# A nanobody against a Spartinivicinus DUF503 protein

The binder covered a helix, the following loop and a neighboring strand of a DUF503 domain-containing protein from Spartinivicinus, a surface mixing acidic and hydrophobic side chains. All structures and binding effects here were computed, and none was measured.

Target: MVIQLLTLFFHLPGCRSLKEKRSRLGGLKDKFGRVTNVAITESDFHDLHQQAEWSVIIMAKDQSTVDRIIAQLELTIDQLDVLLIKITRERL

Starting nanobody: QVQLQESGGGLVQAGGSLRLSCAASERTLNIKAMGWFRQAPGREREFLAQIKLSNGKTYYAESVKDRTTISRDNAKNTVYLEMNNLNADDTGIYFCAARESLIVGKGGVEFYWGQGTQVTVSS

A model of the two together, with the target as the first chain:
Amino acid sequence: MVIQLLTLFFHLPGCRSLKEKRSRLGGLKDKFGRVTNVAITESDFHDLHQQAEWSVIIMAKDQSTVDRIIAQLELTIDQLDVLLIKITRERL
Amino acid sequence: QVQLQESGGGLVQAGGSLRLSCAASERTLNIKAMGWFRQAPGREREFLAQIKLSNGKTYYAESVKDRTTISRDNAKNTVYLEMNNLNADDTGIYFCAARESLIVGKGGVEFYWGQGTQVTVSS
């Protein structure tokens, strides 16, 4: 059993409202918020327009399954109107 | 391991333009974005521009977006920064940065930094 915590740090250049911020990042919650072995939420900078921190917990039987989910997450992030500027990974 | 080589810095007159280039030492499919930062003397490094390599989408700091362009040449693993209407506040060291894929490494995503190139704007 593998449990990993990812912390994702985003910059949103030109973002001028919290409504716009939610629109740029909403694809993460929409795509991963209903996946049984993934928990995902915004974890800091809630009131800032141009910064976001999101936390993701992935639980799977092995590291290769976790890595496949991370690859799907990255594919989603690459299509969003946001910049990923830092990530941390921690095995729990 | 990605190595980044900046070029195009130097002395520029106020009102002039700069064009910097940054070449990645190896063609690697793991680089997902490249960008530019700068650091003025006594200040923190500040974001200027970034381009996503997967789709070519560009992003700019608000303070410079009206006079700055980031672009790429996929064939050469090279990104460029063009900035117009320079003033003394634009003096500093300009750094290229690259972001690798999330699935590389255990400790997180690392930005790889070039050594920097000095730009000095004279009045």

Numbering is sequential along each chain, without an antibody scheme. Replacements are always in the binder.

## 1. R99S/S101Q

In CDR3, R99 formed salt bridges with target E74 and D78 and packed against target L84, while S101 hydrogen-bonded to E74. With both replaced, predicted binding weakened sharply. The variant could not be placed reliably on the target. Losing the charge pairing with the acidic helix was a plausible cause, though neither replacement was isolated.

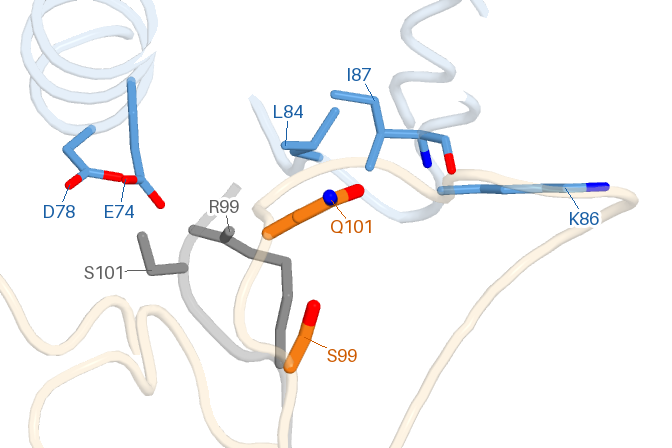
R99S/S101Q overlaid on the earlier pose near target E74, D78 and L84, with old side chains gray, new ones orange and target residues blue. Only one of the repeated predictions is pictured each time, with dashes for its possible hydrogen bonds; the text goes by what most predictions agree on, which may be fewer bonds.

## 2. G107F

G107 in CDR3 only grazed target R89. With phenylalanine, the modelled complex seemed about as tightly bound. The ring lay against target R89 and E90, but binder G105 lost its backbone hydrogen bond to R89, perhaps cancelling any gain.

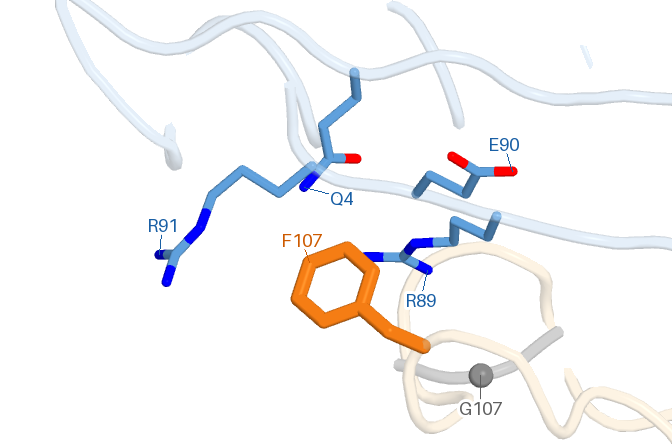
G107F beside target R89, E90 and R91.

## 3. G105P/K106R

The backbone of G105 hydrogen-bonded to target R89, which K106 scarcely reached. The variant's predicted interface was roughly equal to that of the running best. Proline lost the bond and arginine found no lasting partner, while binder E110 and F111 gained packing on target I87. The bond appeared dispensable.

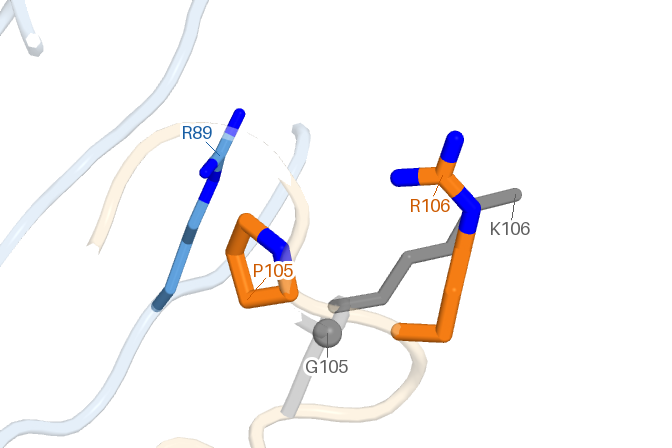
G105P/K106R near target R89.

## 4. L102I

L102 in CDR3 sat between helix and strand, against target I70, E74, L84 and I87, with backbone hydrogen bonds to E74 and R89. Predicted binding after L102I was stronger, making this the running best. Isoleucine kept the same partners and binder G105 lost its bond to R89, so the contacts did not explain the gain.

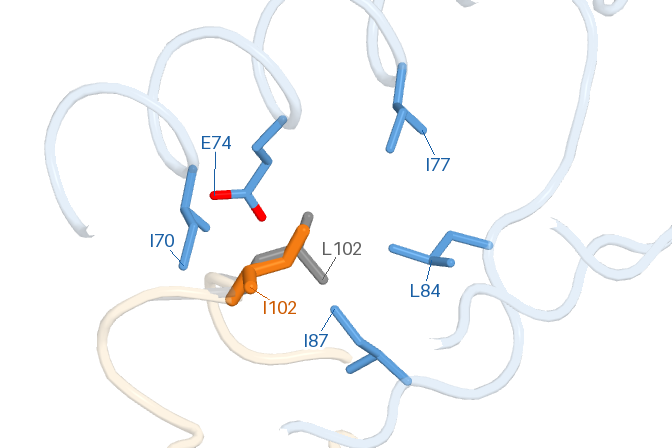
L102I among target I70, E74, L84 and I87.

## 5. I103L/G105V

I103 rested on target D67 and I70, and G105 by now had no steady partner. With this pair, computed binding improved, and both were kept. L103 added packing on target A71 and a backbone hydrogen bond to target R89, V105 covered target I87, and binder I102 reached target L6. Fuller burial of hydrophobic surface probably helped, though credit could not be divided.

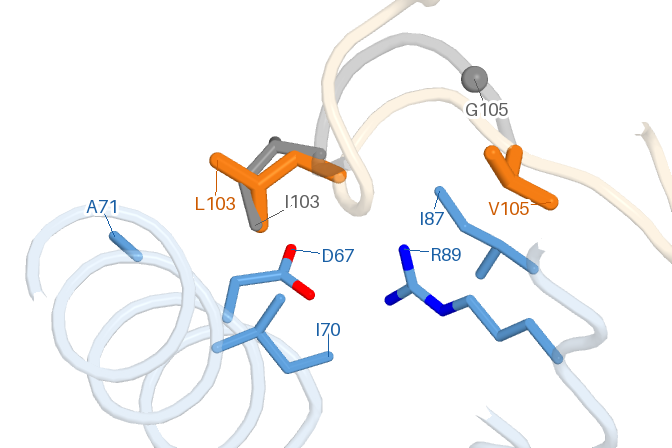
I103L/G105V with target D67, I70, A71, I87 and R89.

## 6. S101G

S101 hydrogen-bonded to target E74. Its replacement by glycine was predicted to weaken binding. Without the hydroxyl the bond vanished, and binder R99 also lost its salt bridge to target D78. Serine may have held this stretch of CDR3 in position.

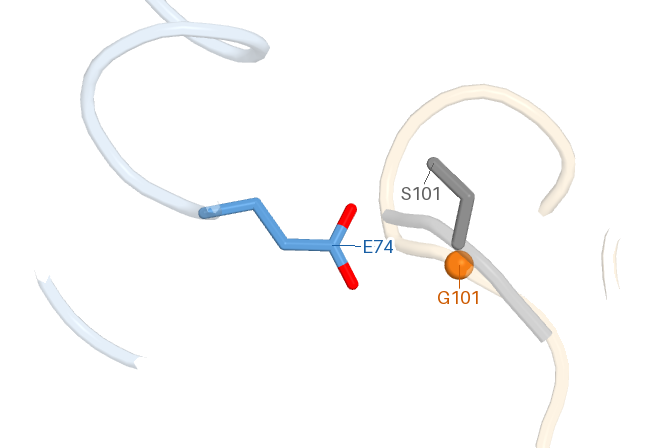
S101G beside target E74.

## 7. G108Q

G108 in CDR3 made only glancing contact with target I87 and T88. With glutamine, the modelled complex seemed more tightly bound, and the variant became the running best. The new side chain packed along target K86, probably using strand surface that glycine could not reach.

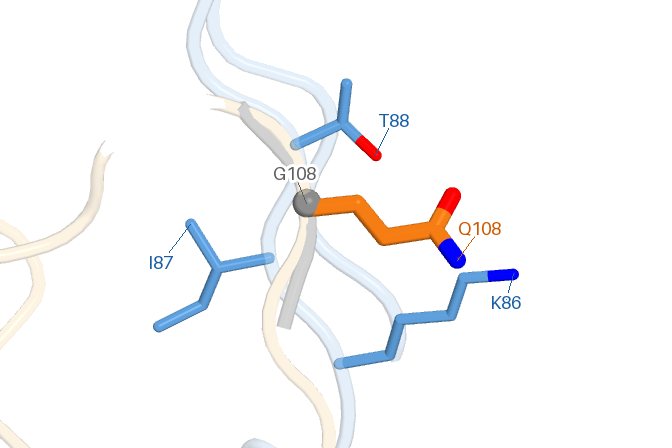
G108Q along target K86, I87 and T88.

## 8. S54N

S54 in CDR2 hydrogen-bonded to target D78. The predicted interface with asparagine was poorer than that of the running best. N54 merely brushed target D78 and Q79, and binder N55 lost its bond to the D78 backbone. A short hydroxyl seemed to fit better than the longer amide.

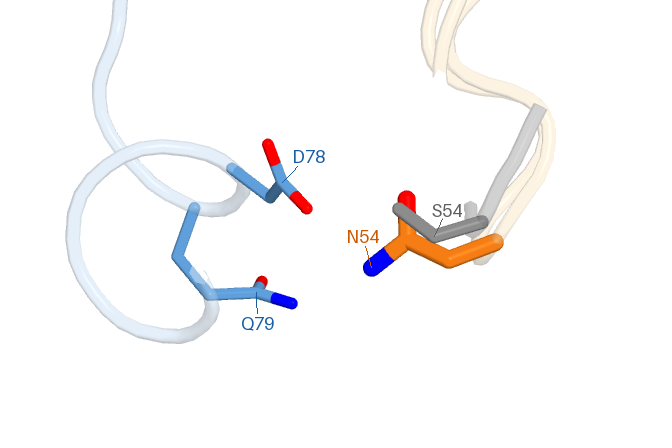
S54N near target D78 and Q79.

## 9. K57R

K57 in CDR2 by now hardly touched target Q79 and D81. Predicted binding after K57R was stronger, and the replacement was carried forward. Arginine formed a salt bridge with D81, packed on Q79 and hydrogen-bonded to its backbone. Its broad guanidinium group likely served both partners at once, although several contacts elsewhere also shifted.

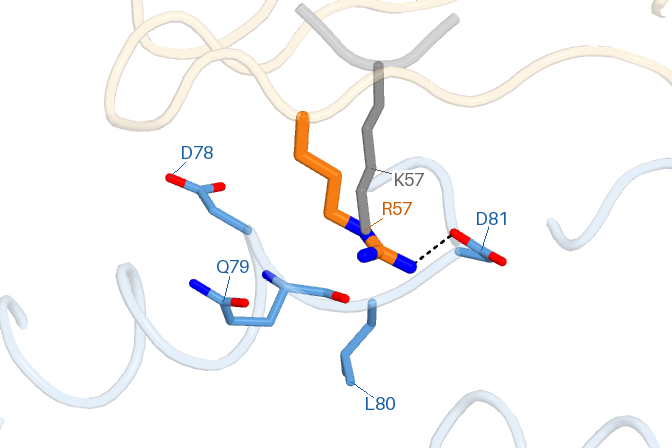
K57R against target Q79, L80 and D81.

## 10. S54V/I102W

S54 bonded to target D78, and I102 occupied the hollow lined by target L6, I70, L84 and I87. With these replacements, computed binding weakened greatly. Valine touched D78 but could not hydrogen-bond to it. Tryptophan reached further, to target L73 and I77, yet lost the backbone bond to target R89. Its bulk may have displaced the loop, but either replacement could have been responsible.

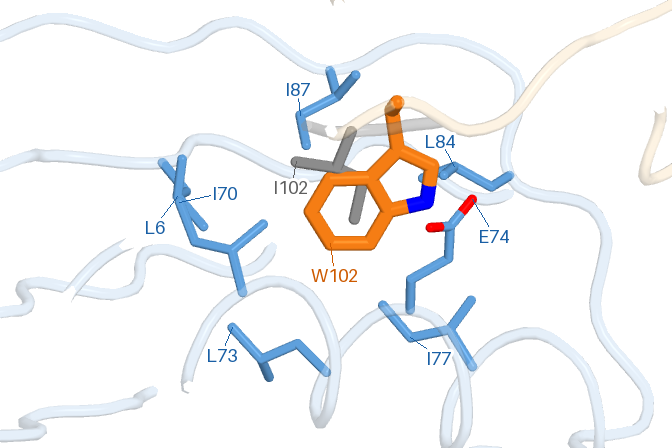
I102W among target L6, I70, L73, I77, L84 and I87.

## 11. L103A

L103 covered target D67, I70 and A71. Trimming it to alanine was predicted to loosen the complex considerably. The backbone bond to target R89 survived while the helix packing disappeared, suggesting that the side chain itself mattered.

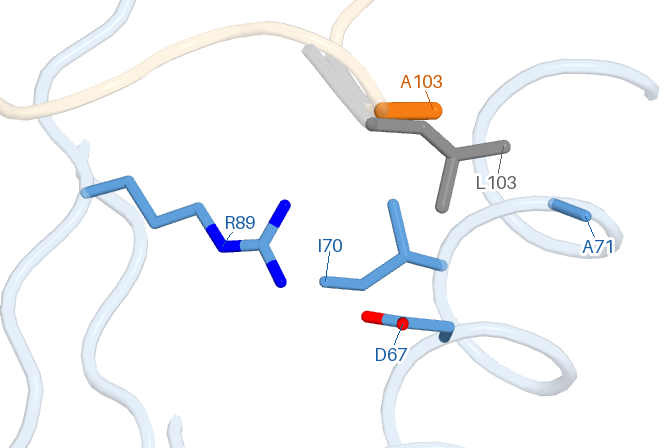
L103A facing target D67, I70, A71 and R89.

## 12. K32L/R57Q

K32 in CDR1 lay at the edge of target E74 and D78, while R57 engaged target Q79 and D81. With both replaced, the modelled complex seemed far more loosely bound. Leucine packed on E74, but glutamine lost arginine's contacts and only grazed D78. Removing two positive charges opposite an acidic surface probably hurt, in unknown shares.

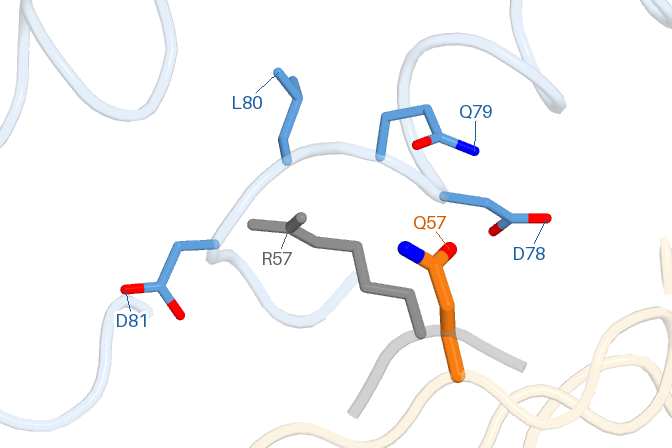
R57Q near target D78, Q79 and D81.

## 13. S54K/I102L

S54 still bonded to target D78, and I102 lay between helix and strand. The variant's predicted interface was much poorer than that of the running best. Lysine lost the D78 bond and barely reached target L75, while leucine lost contact with target L6. Both losses fitted earlier results at these positions, and positive charge alone did not appear sufficient at binder position 54.

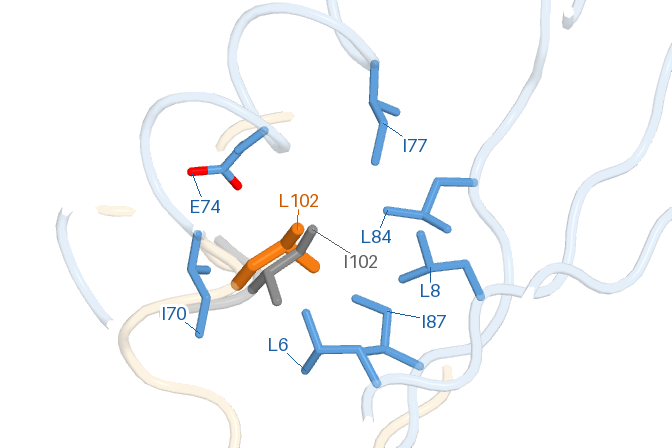
I102L among target L6, I70, E74, L84 and I87.

## 14. K32R/Q108T

K32 only skirted target E74 and D78, and Q108 packed on target K86 and T88. Predicted binding after this pair was stronger, and both joined the running best. R32 formed salt bridges with both acids, while T108 stayed against K86 and hydrogen-bonded to T88. Either set of new polar contacts could have supplied the gain.

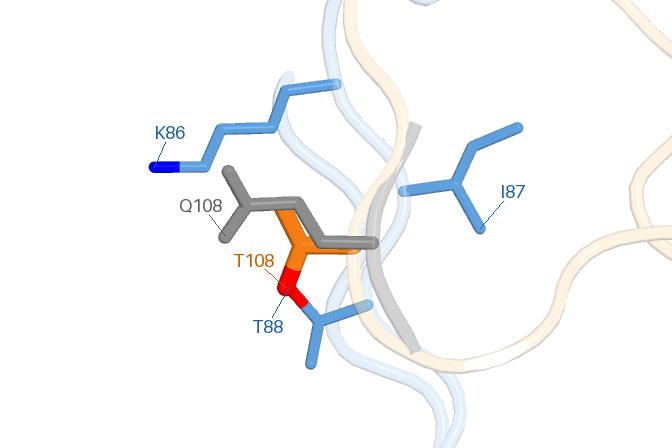
Q108T beside target K86, I87 and T88.

## 15. E110D

E110 in CDR3 packed against target K86 and formed a salt bridge with it. With aspartate, computed binding held steady. The shorter side chain kept the packing but lost the bridge, which apparently contributed little.

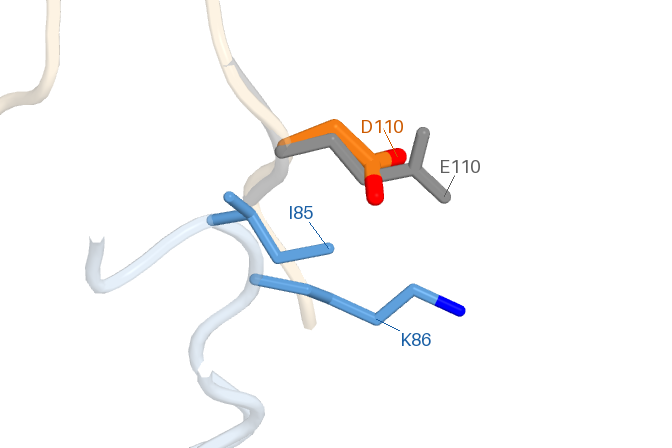
E110D near target I85 and K86.

## 16. K106S

K106 had no consistent contact with the target. Serine was predicted to leave binding essentially unchanged. It only brushed target R89, consistent with an exposed position. Some CDR2 contacts rearranged without evident cost, including loss of the bridge from binder R57 to target D81.

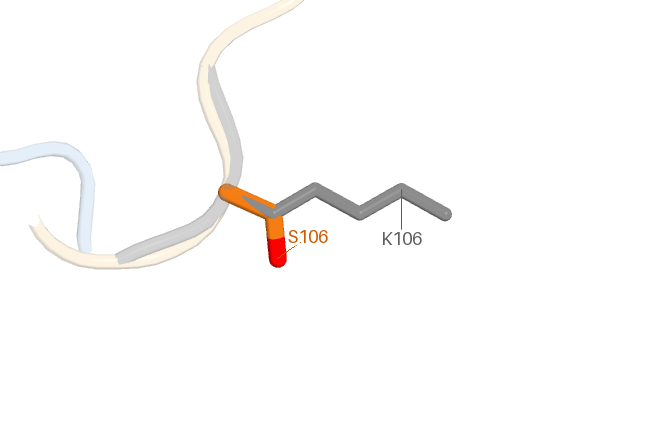
K106S, with no target residue close enough to be drawn.

## 17. Y59I

Y59 in CDR2 packed on target P13, D81, V82 and L83, and hydrogen-bonded to target R24 and the P13 backbone. With isoleucine, the modelled complex seemed about as tightly bound. Only the D81 and V82 packing remained. New bonds from binder K52 and N55 may have compensated, but other contacts were lost too, leaving the result unexplained.

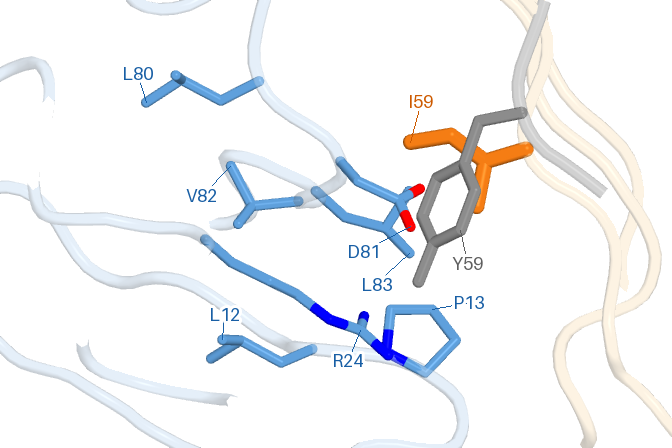
Y59I near target P13, R24, D81, V82 and L83.

## The resulting design

Variant 14 was the overall best, carrying K32R/K57R/L102I/I103L/G105V/G108T. It was predicted to bind far better than the starting nanobody, with a confidently modelled interface.

Final nanobody: QVQLQESGGGLVQAGGSLRLSCAASERTLNIRAMGWFRQAPGREREFLAQIKLSNGRTYYAESVKDRTTISRDNAKNTVYLEMNNLNADDTGIYFCAARESILVVKGTVEFYWGQGTQVTVSS

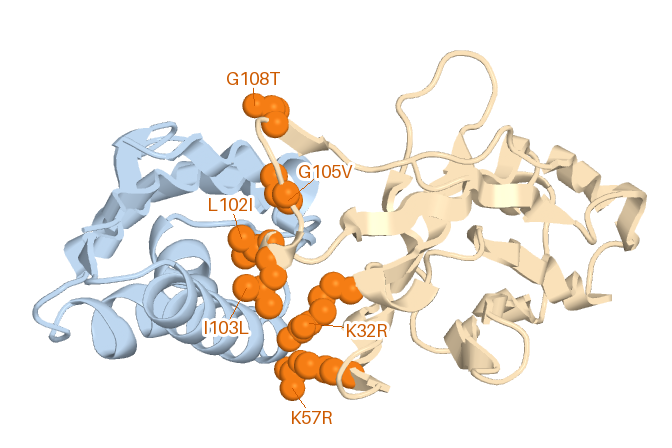
The final complex, with the target pale blue, the binder pale orange and side chains that differ from the start as orange spheres.

## What this target wants

The predictions favored arginines at binder positions 32, 57 and 99, facing target E74, D78 and D81, with small serines at 54 and 101 hydrogen-bonding to D78 and E74. They also favored aliphatic side chains on the hydrophobic patch spanning helix and strand: isoleucine at 102 and leucine at 103, accompanied by valine at 105. Binder residues 107 to 111 paired with the target strand through backbone bonds, and glutamine or threonine suited position 108.

Binder positions 59, 106, 107 and 110 tolerated the replacements tried, without predicted gain. The predictions argued against shrinking L103 or replacing either serine and, on the less direct evidence of paired replacements, against tryptophan at 102 or removing the positive charges that faced the target's acids.